Engineer: The target is an aminoglycoside phosphotransferase domain-containing protein from Streptosporangiaceae: MLFQEFIPHNLGDWLAAQLTAGRDAAIAASAMVESCLLTDVAFMNGQGLMHFDGHFGNILTDGERLYIADLGLATSRRFDLSAQEIGFLERNRTHDLGYALMRLVNWLVTNLCAVKTPQNDVRERNEYIRVCADGADPVGAPPAVAAVIRRYAPVAAAMNDFYWDIFGVDRATPYPGEEIERALSAAPYRS

The starting design is a 64-residue minibinder: SRRRFKERLELFEKKLEELVKKYNEFKSSGDSSSSPYSLLQFDDEVFGLLLDMYILVQLEEEEQ

The predicted pose of the binder on its target:
């Protein structure tokens, strides 16, 4: 039977299927996703390719690897870029990794923490992550999930703040590149 | 152009309004199980839209 080998799944749908299969399956899936996101995004960015739209609907998986799809929004320093575009890429050089880690942490808090919130309220989820970024243990998280949240909550909180400031404060909110760089450098896992 | 920038900004604001309405209906329903609309679906839609706005403002805003 070769169906899995021919038709990679959308990562979001695949993760939902792991949740249906059980909590242990979902935890194992999140560990694979963490490892692959760090490796694949860092490789792409190291080659001068920035995706910008690496949400879970644009990532495919066969259950062992991730494949980044739909590079229509991707931008590369190898192209003939204007000075404005080059400045934008430099200011945003950590965005792909920050975005991916924010999305992973949001997913973990939403799906694998025992903290009940009505309809998984975004404000409550953001506060949960913010408290963890300040050093609190992740309430209601299984040990493996808590470890991931502790590693990336500072990045996720800063990225969430950036996006929600664009939403409700200022459409021209600047990307917090120095804060994200510091948070990424401080993460306990530096593999 | 300035006209294309303004049209794209207006489209963004309209899409954002529709998304906020959809989220508020989801939030007020009280149904947290098996709903076809979920916080993950909202994440995909809102962050995608906000990212598009960020790029638009940073790169395509015309000189004043």
């Amino acid at each position: 039977m070769l169906f899995q080998e021919f038709i990679p799944h959308n990562l979001g749908d695949w993760l939902a299927a792991q949740l249906t299969a059980g909590r242990d399956a979902a935890i194992a899936a999140s560990a694979m996703v963490e490892s692959c996101l760090l490796t694949d995004v860092a490789f792409m960015n190291g080659q001068g390719l920035m995706h910008f739209d690496g949400h879970f609907g644009n990532i495919l998986t066969d259950g062992e690897r991730l494949y980044i799809a739909d590079l229509g929004l991707a931008t590369s320093r190898r192209f003939d870029l204007s000075a404005q575009e080059i400045g934008f890429l430099e200011r945003n050089r950590t965005h792909d990794l920050g975005y991916a880690l924010m999305r992973l942490v949001n997913w973990l808090v939403t799906n694998l923490c025992a903290v009940k919130t009505p309809q998984n309220d975004v404000r409550e989820r953001n506060e949960y992550i913010r408290v963890c970024a300040d050093g609190a243990d992740p309430v209601g998280a299984p040990p493996a999930v808590a470890a991931v949240i502790r590693r990336y909550a500072p990045v996720a909180a800063a990225m969430n703040d950036f996006y929600w400031d664009i939403f409700g404060v200022d459409r021209a909110t600047p990307y917090p590149g120095e804060e994200i760089e510091r948070a990424l450098s401080a993460a306990p896992y530096r593999s | 152009s300035r006209r294309r920038f303004k049209e794209r900004l207006e489209l963004f604001e309209k899409k954002l309004e529709e998304l906020v309405k959809k989220y508020n209906e989801f939030k007020s329903s009280g149904d947290s199980s098996s709903s076809p609309y979920s916080l993950l679906q909202f994440d995909d839609e809102v962050f995608g839209l906000l990212l598009d706005m960020y790029i638009l403002v940073q790169l395509e805003e015309e000189e004043q």

How does it sit?

Analyst: It has two helices joined by a loop. The first meets target V122, D121, F167 and R171. The second supplies most contacts, running from target W107 past R103 and Y163 to F88. All structures and binding changes here are computed, with no measurement to confirm them.

Engineer: Take I to R at position 55, where the binder's isoleucine grazes target F52 and F88. Is this design predicted to bind worse than the start?

Analyst: No, about the same. R55 rests against target F88, perhaps using its long aliphatic stem in place of isoleucine. The start remains the running best.

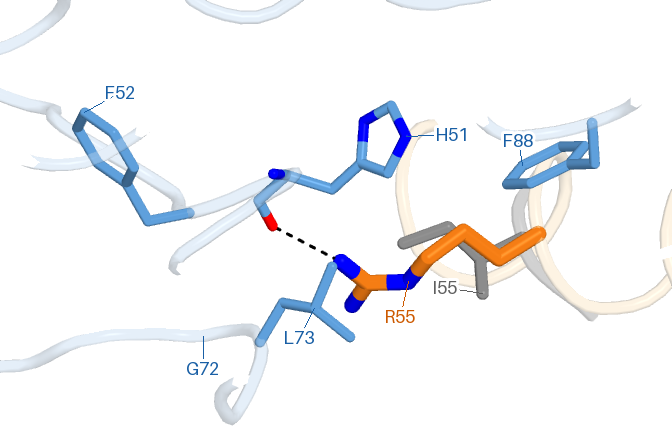
I to R at position 55 near target F52 and F88, with the old side chain gray, the new one orange and target residues blue. Dashes in these pictures mark polar contacts in a single prediction; the discussion ignores those that don't recur across predictions.

Engineer: Next come D to I at position 31, a loop site with no lasting target contact, and D to N at position 43, which salt-bridges target R125. Claim: this design binds better. Agree?

Analyst: Disagree; it is predicted to bind far worse, and cannot be placed reliably on the target. Losing the charge opposite R125 is a plausible cause, but the substitutions are not separated.

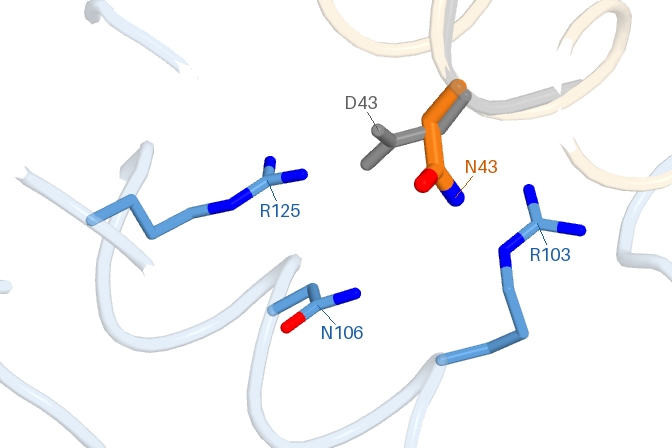
D to N at position 43, overlaid on the earlier pose, with target R103, N106 and R125.

Engineer: Binder L39 lies against target T110 and R125. With L to R at position 39, would binding stay the same?

Analyst: No, predicted binding falls sharply. R39 touches target T110 and hydrogen-bonds to Q119, while binder F42 loses target V122. A positive charge may be unwelcome so near target R125.

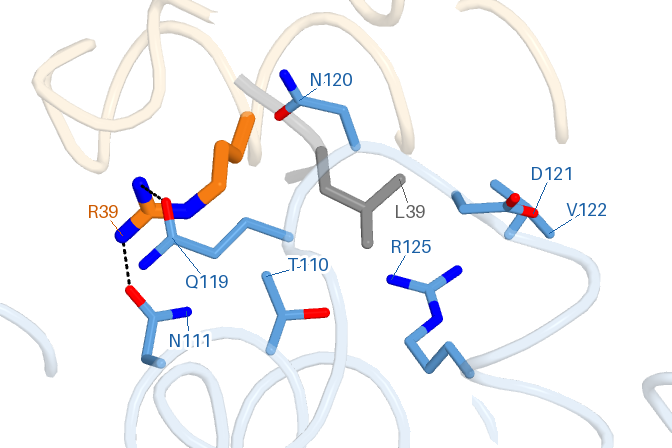
L to R at position 39, with target T110, Q119, V122 and R125.

Engineer: Binder F47 nestles among target Y99, M102, R103 and Y163. True or false: F to T at position 47 strengthens binding.

Analyst: False; predicted binding is far weaker, and no dependable pose emerges. Small, polar threonine probably cannot fill the ring's space.

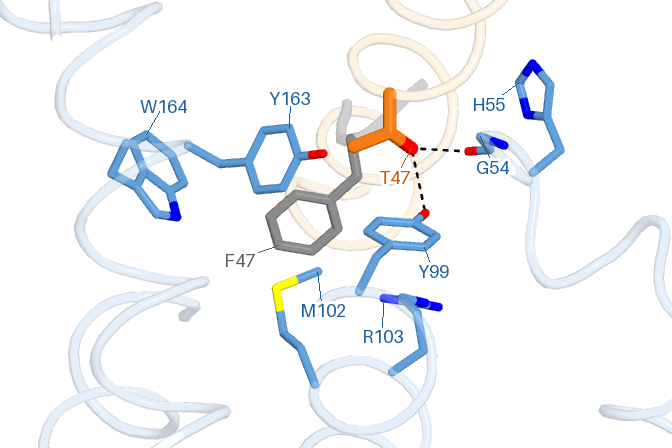
F to T at position 47, with target Y99, M102, R103 and Y163.

Engineer: Binder Y23 touches target V122 and hydrogen-bonds to its backbone. Is binding worse after Y to V at position 23?

Analyst: Yes, the prediction is worse. V23 keeps no consistent target contact, presumably because it lacks both the reach and the hydroxyl.

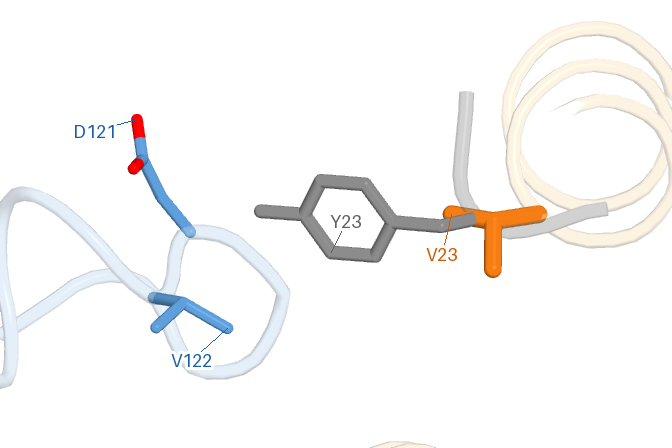
Y to V at position 23, with target D121 and V122.

Engineer: Binder D44 salt-bridges target R103. Claim: D to G at position 44 beats the running best. Agree?

Analyst: Disagree; it is expected to bind worse. G44 only brushes R103. The lost charge pair is the likely cost, and glycine may also loosen the helix.

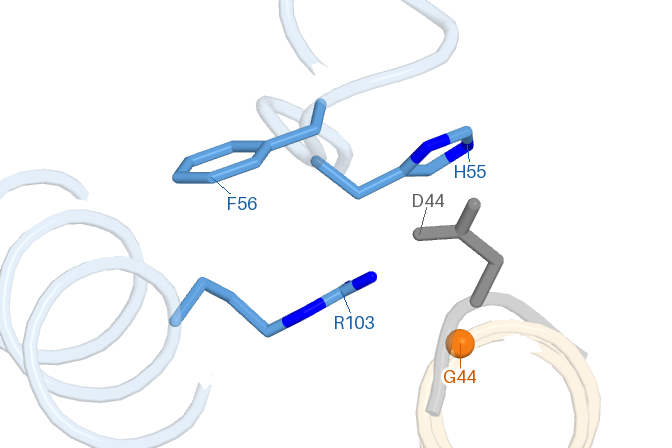
D to G at position 44, with target H55, F56 and R103.

Engineer: Suppose we combine D to S at position 31, away from the target, with F to M at position 47, the ring among target Y99, M102, R103 and Y163. Would binding hold steady?

Analyst: No, computed binding drops greatly. S31 stays clear of the target, while M47 loses target Y99 and gains W164. A flexible chain may replace the ring poorly, though the loop substitution could contribute.

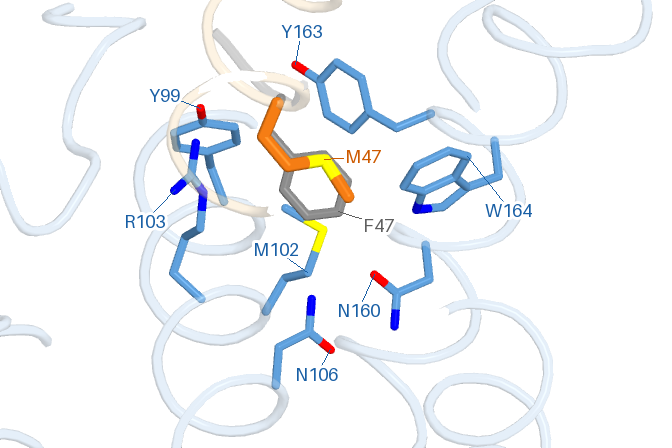
F to M at position 47, with target Y99, M102, R103, Y163 and W164.

Engineer: Binder F42 contacts target V122 and W164. True or false: F to L at position 42 strengthens binding.

Analyst: False; modelled binding weakens. L42 keeps W164 but loses V122, suggesting that leucine is too small to span both.

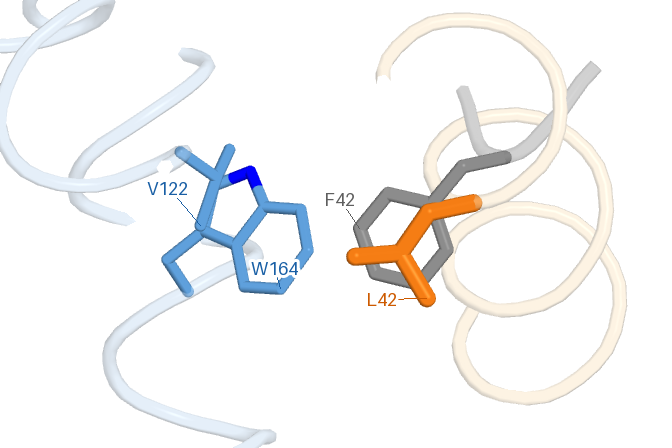
F to L at position 42, with target V122 and W164.

Engineer: Now L to Y at position 39, beside target T110 and R125, with D to K at position 44, the partner of target R103. Is this worse than the running best?

Analyst: Yes, it is predicted to be worse. Y39 meets target V122 and R125, while K44 merely skims target H55, G57 and R103. The missing salt bridge fits the glycine result, but tyrosine's share is unknown.

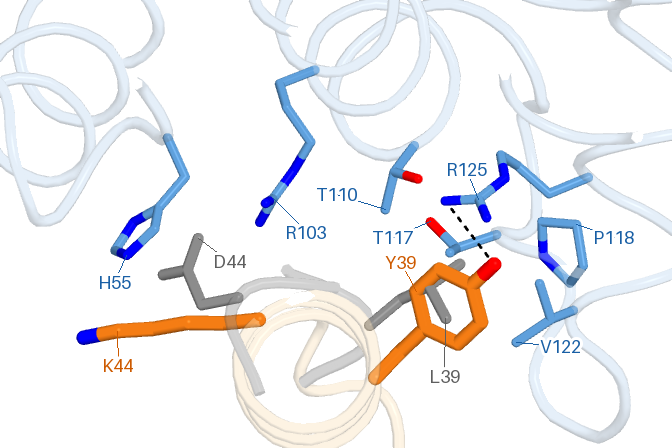
L to Y at position 39 and D to K at position 44, with target H55, R103, T110, V122 and R125.

Engineer: Consider L to M at position 16, against target F167, and K to R at position 27, salt-bridged to target D121. Claim: this design binds better. Agree?

Analyst: Disagree; the prediction is about equal. M16 still touches F167 and R27 still pairs with D121, so similar chemistry seems to suffice. Neither is carried forward.

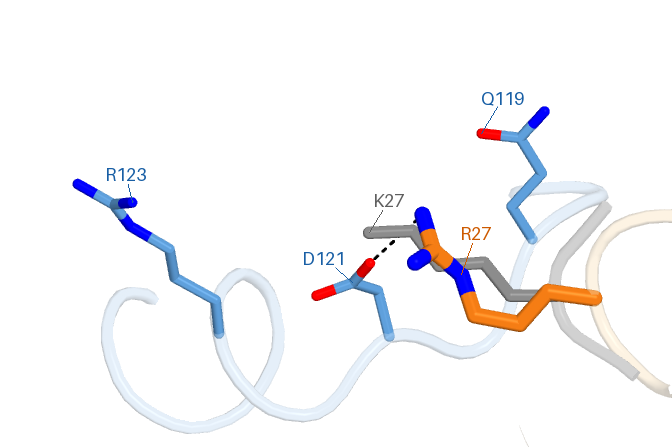
K to R at position 27, with target Q119, D121 and R123.

Engineer: Binder Y54 contacts target F88, F162 and I166, and both touches and hydrogen-bonds to N92. With Y to H at position 54, would binding stay the same?

Analyst: No, predicted binding increases. H54 retains F88, F162, I166 and the hydrogen bond. Binder V46 gains target F167, and binder Q58 bonds to target A172's backbone. The smaller ring may let the helix settle more snugly. This becomes the running best.

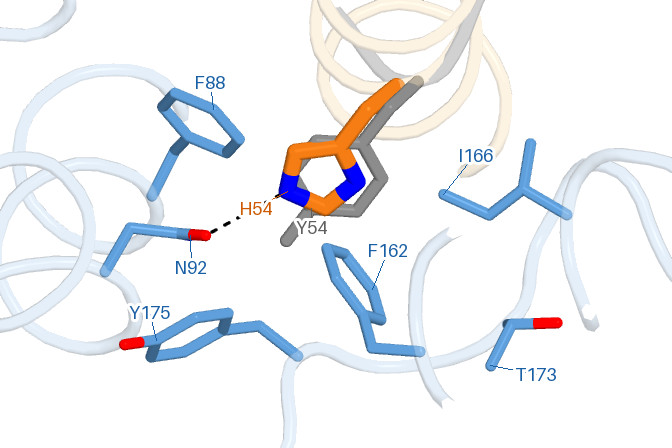
Y to H at position 54, with target F88, N92, F162 and I166.

Engineer: Binder L40 now touches target W107 and T110, while binder Q58 touches target F88 and bonds to A172's backbone. True or false: L to F at position 40 with Q to V at position 58 strengthens binding.

Analyst: True, computed binding improves. F40 reaches target G12, F56, R103 and W107, and its backbone hydrogen-bonds to R103. V58 lies against target F88 and A172. Binder D43 and D44 gain hydrogen bonds to target N106 and the F56 backbone, respectively. Fuller nonpolar packing may explain it, though neither substitution can be credited alone. Both join H54 in the running best.

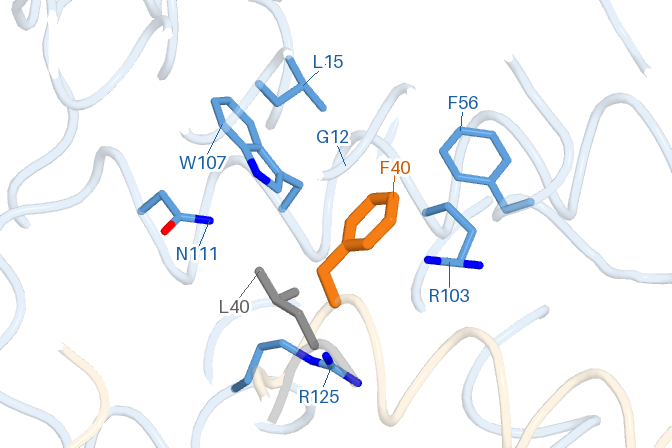
L to F at position 40, with target G12, F56, R103 and W107.

Engineer: Binder L50 sits against target Y163, I166 and F167. Is binding worse after L to I at position 50?

Analyst: Yes, the modelled binding is worse. I50 touches the same residues, so the contacts don't explain it. Isoleucine's branch near the backbone may suit this helix less well.

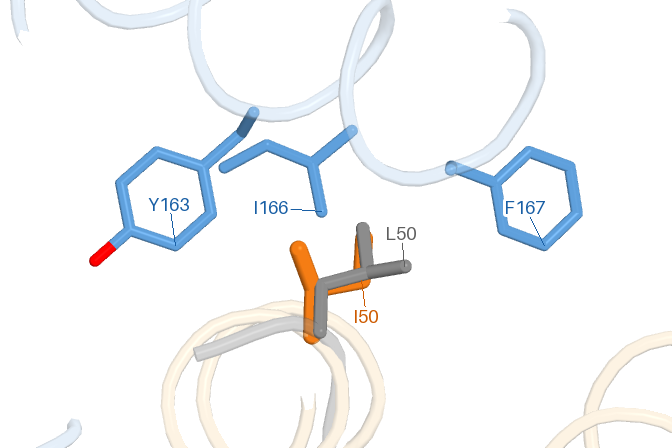
L to I at position 50, with target Y163, I166 and F167.

Engineer: In the running best, binder I55 rests on target F88. Claim: I to R at position 55 improves this design. Agree?

Analyst: Disagree; it is predicted to bind far worse. R55 still meets F88, but binder D43 loses target R103 and N106, and binder D44 loses its bond to target F56. The substitution was roughly neutral earlier, so this version's fit may leave less room for arginine.

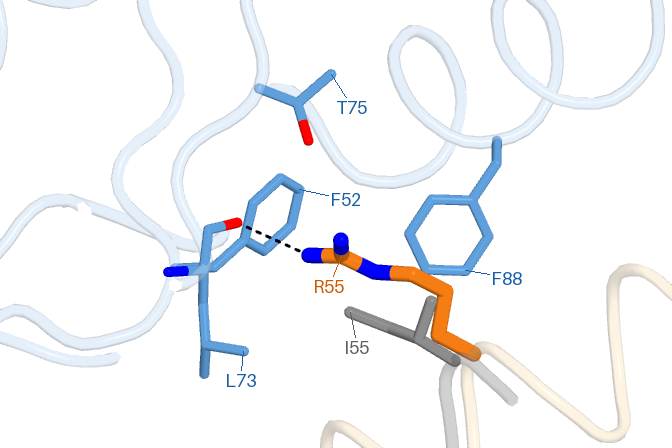
I to R at position 55, with target F52, L73, T75 and F88.

Engineer: Binder P36, in the loop, has no persistent target contact. With P to I at position 36, would binding stay the same?

Analyst: No, it is expected to decrease. I36 also stays off the target, yet binder F40 loses its hydrogen bond to target R103, and binder D43 loses R103 and N106. Proline may help position the start of the second helix.

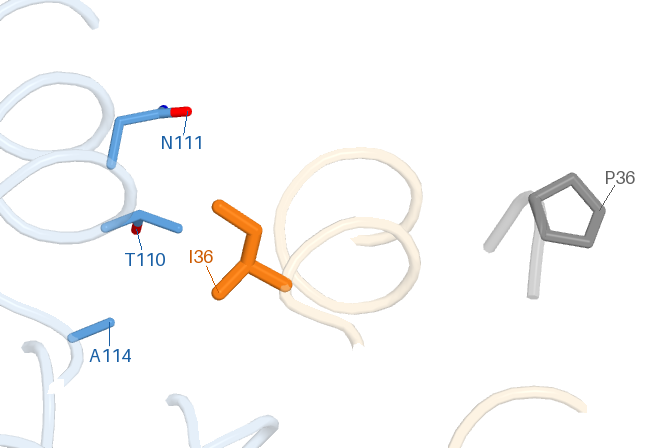
P to I at position 36, with the old binder overlaid on the new pose, near target T110, N111 and A114.

Engineer: Which design comes out best overall?

Analyst: The one carrying F40, H54 and V58, predicted to bind far better than the start, with a confidently modelled interface: SRRRFKERLELFEKKLEELVKKYNEFKSSGDSSSSPYSLFQFDDEVFGLLLDMHILVVLEEEEQ

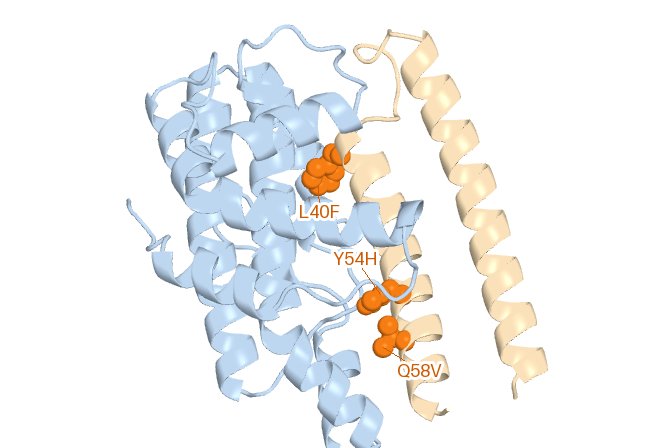
The final complex, with the target pale blue, the binder pale orange and side chains that differ from the start as orange spheres.

Engineer: What does this target want from a binder?

Analyst: The predictions favor a nonpolar face with well-placed polar partners. That means binder F47 among target Y99, M102 and Y163, binder F42 spanning target V122 and W164, and binder L50 beside target F167. Binder Y23 supplies a hydrogen bond to the target backbone, and acids at binder positions 43 and 44 pair with target R125 and R103. Histidine is favored at binder position 54, as are F40 and V58 together. Binder positions 16 and 27 appear to accept similar nonpolar and positive side chains, respectively.

The predictions argue against shrinking the binder's aromatics at 23, 42 and 47, removing its acids, or putting arginine at 39 or, in the final design, at 55. They also favor keeping leucine over isoleucine at 50, and keeping P36, even though it sits off the target.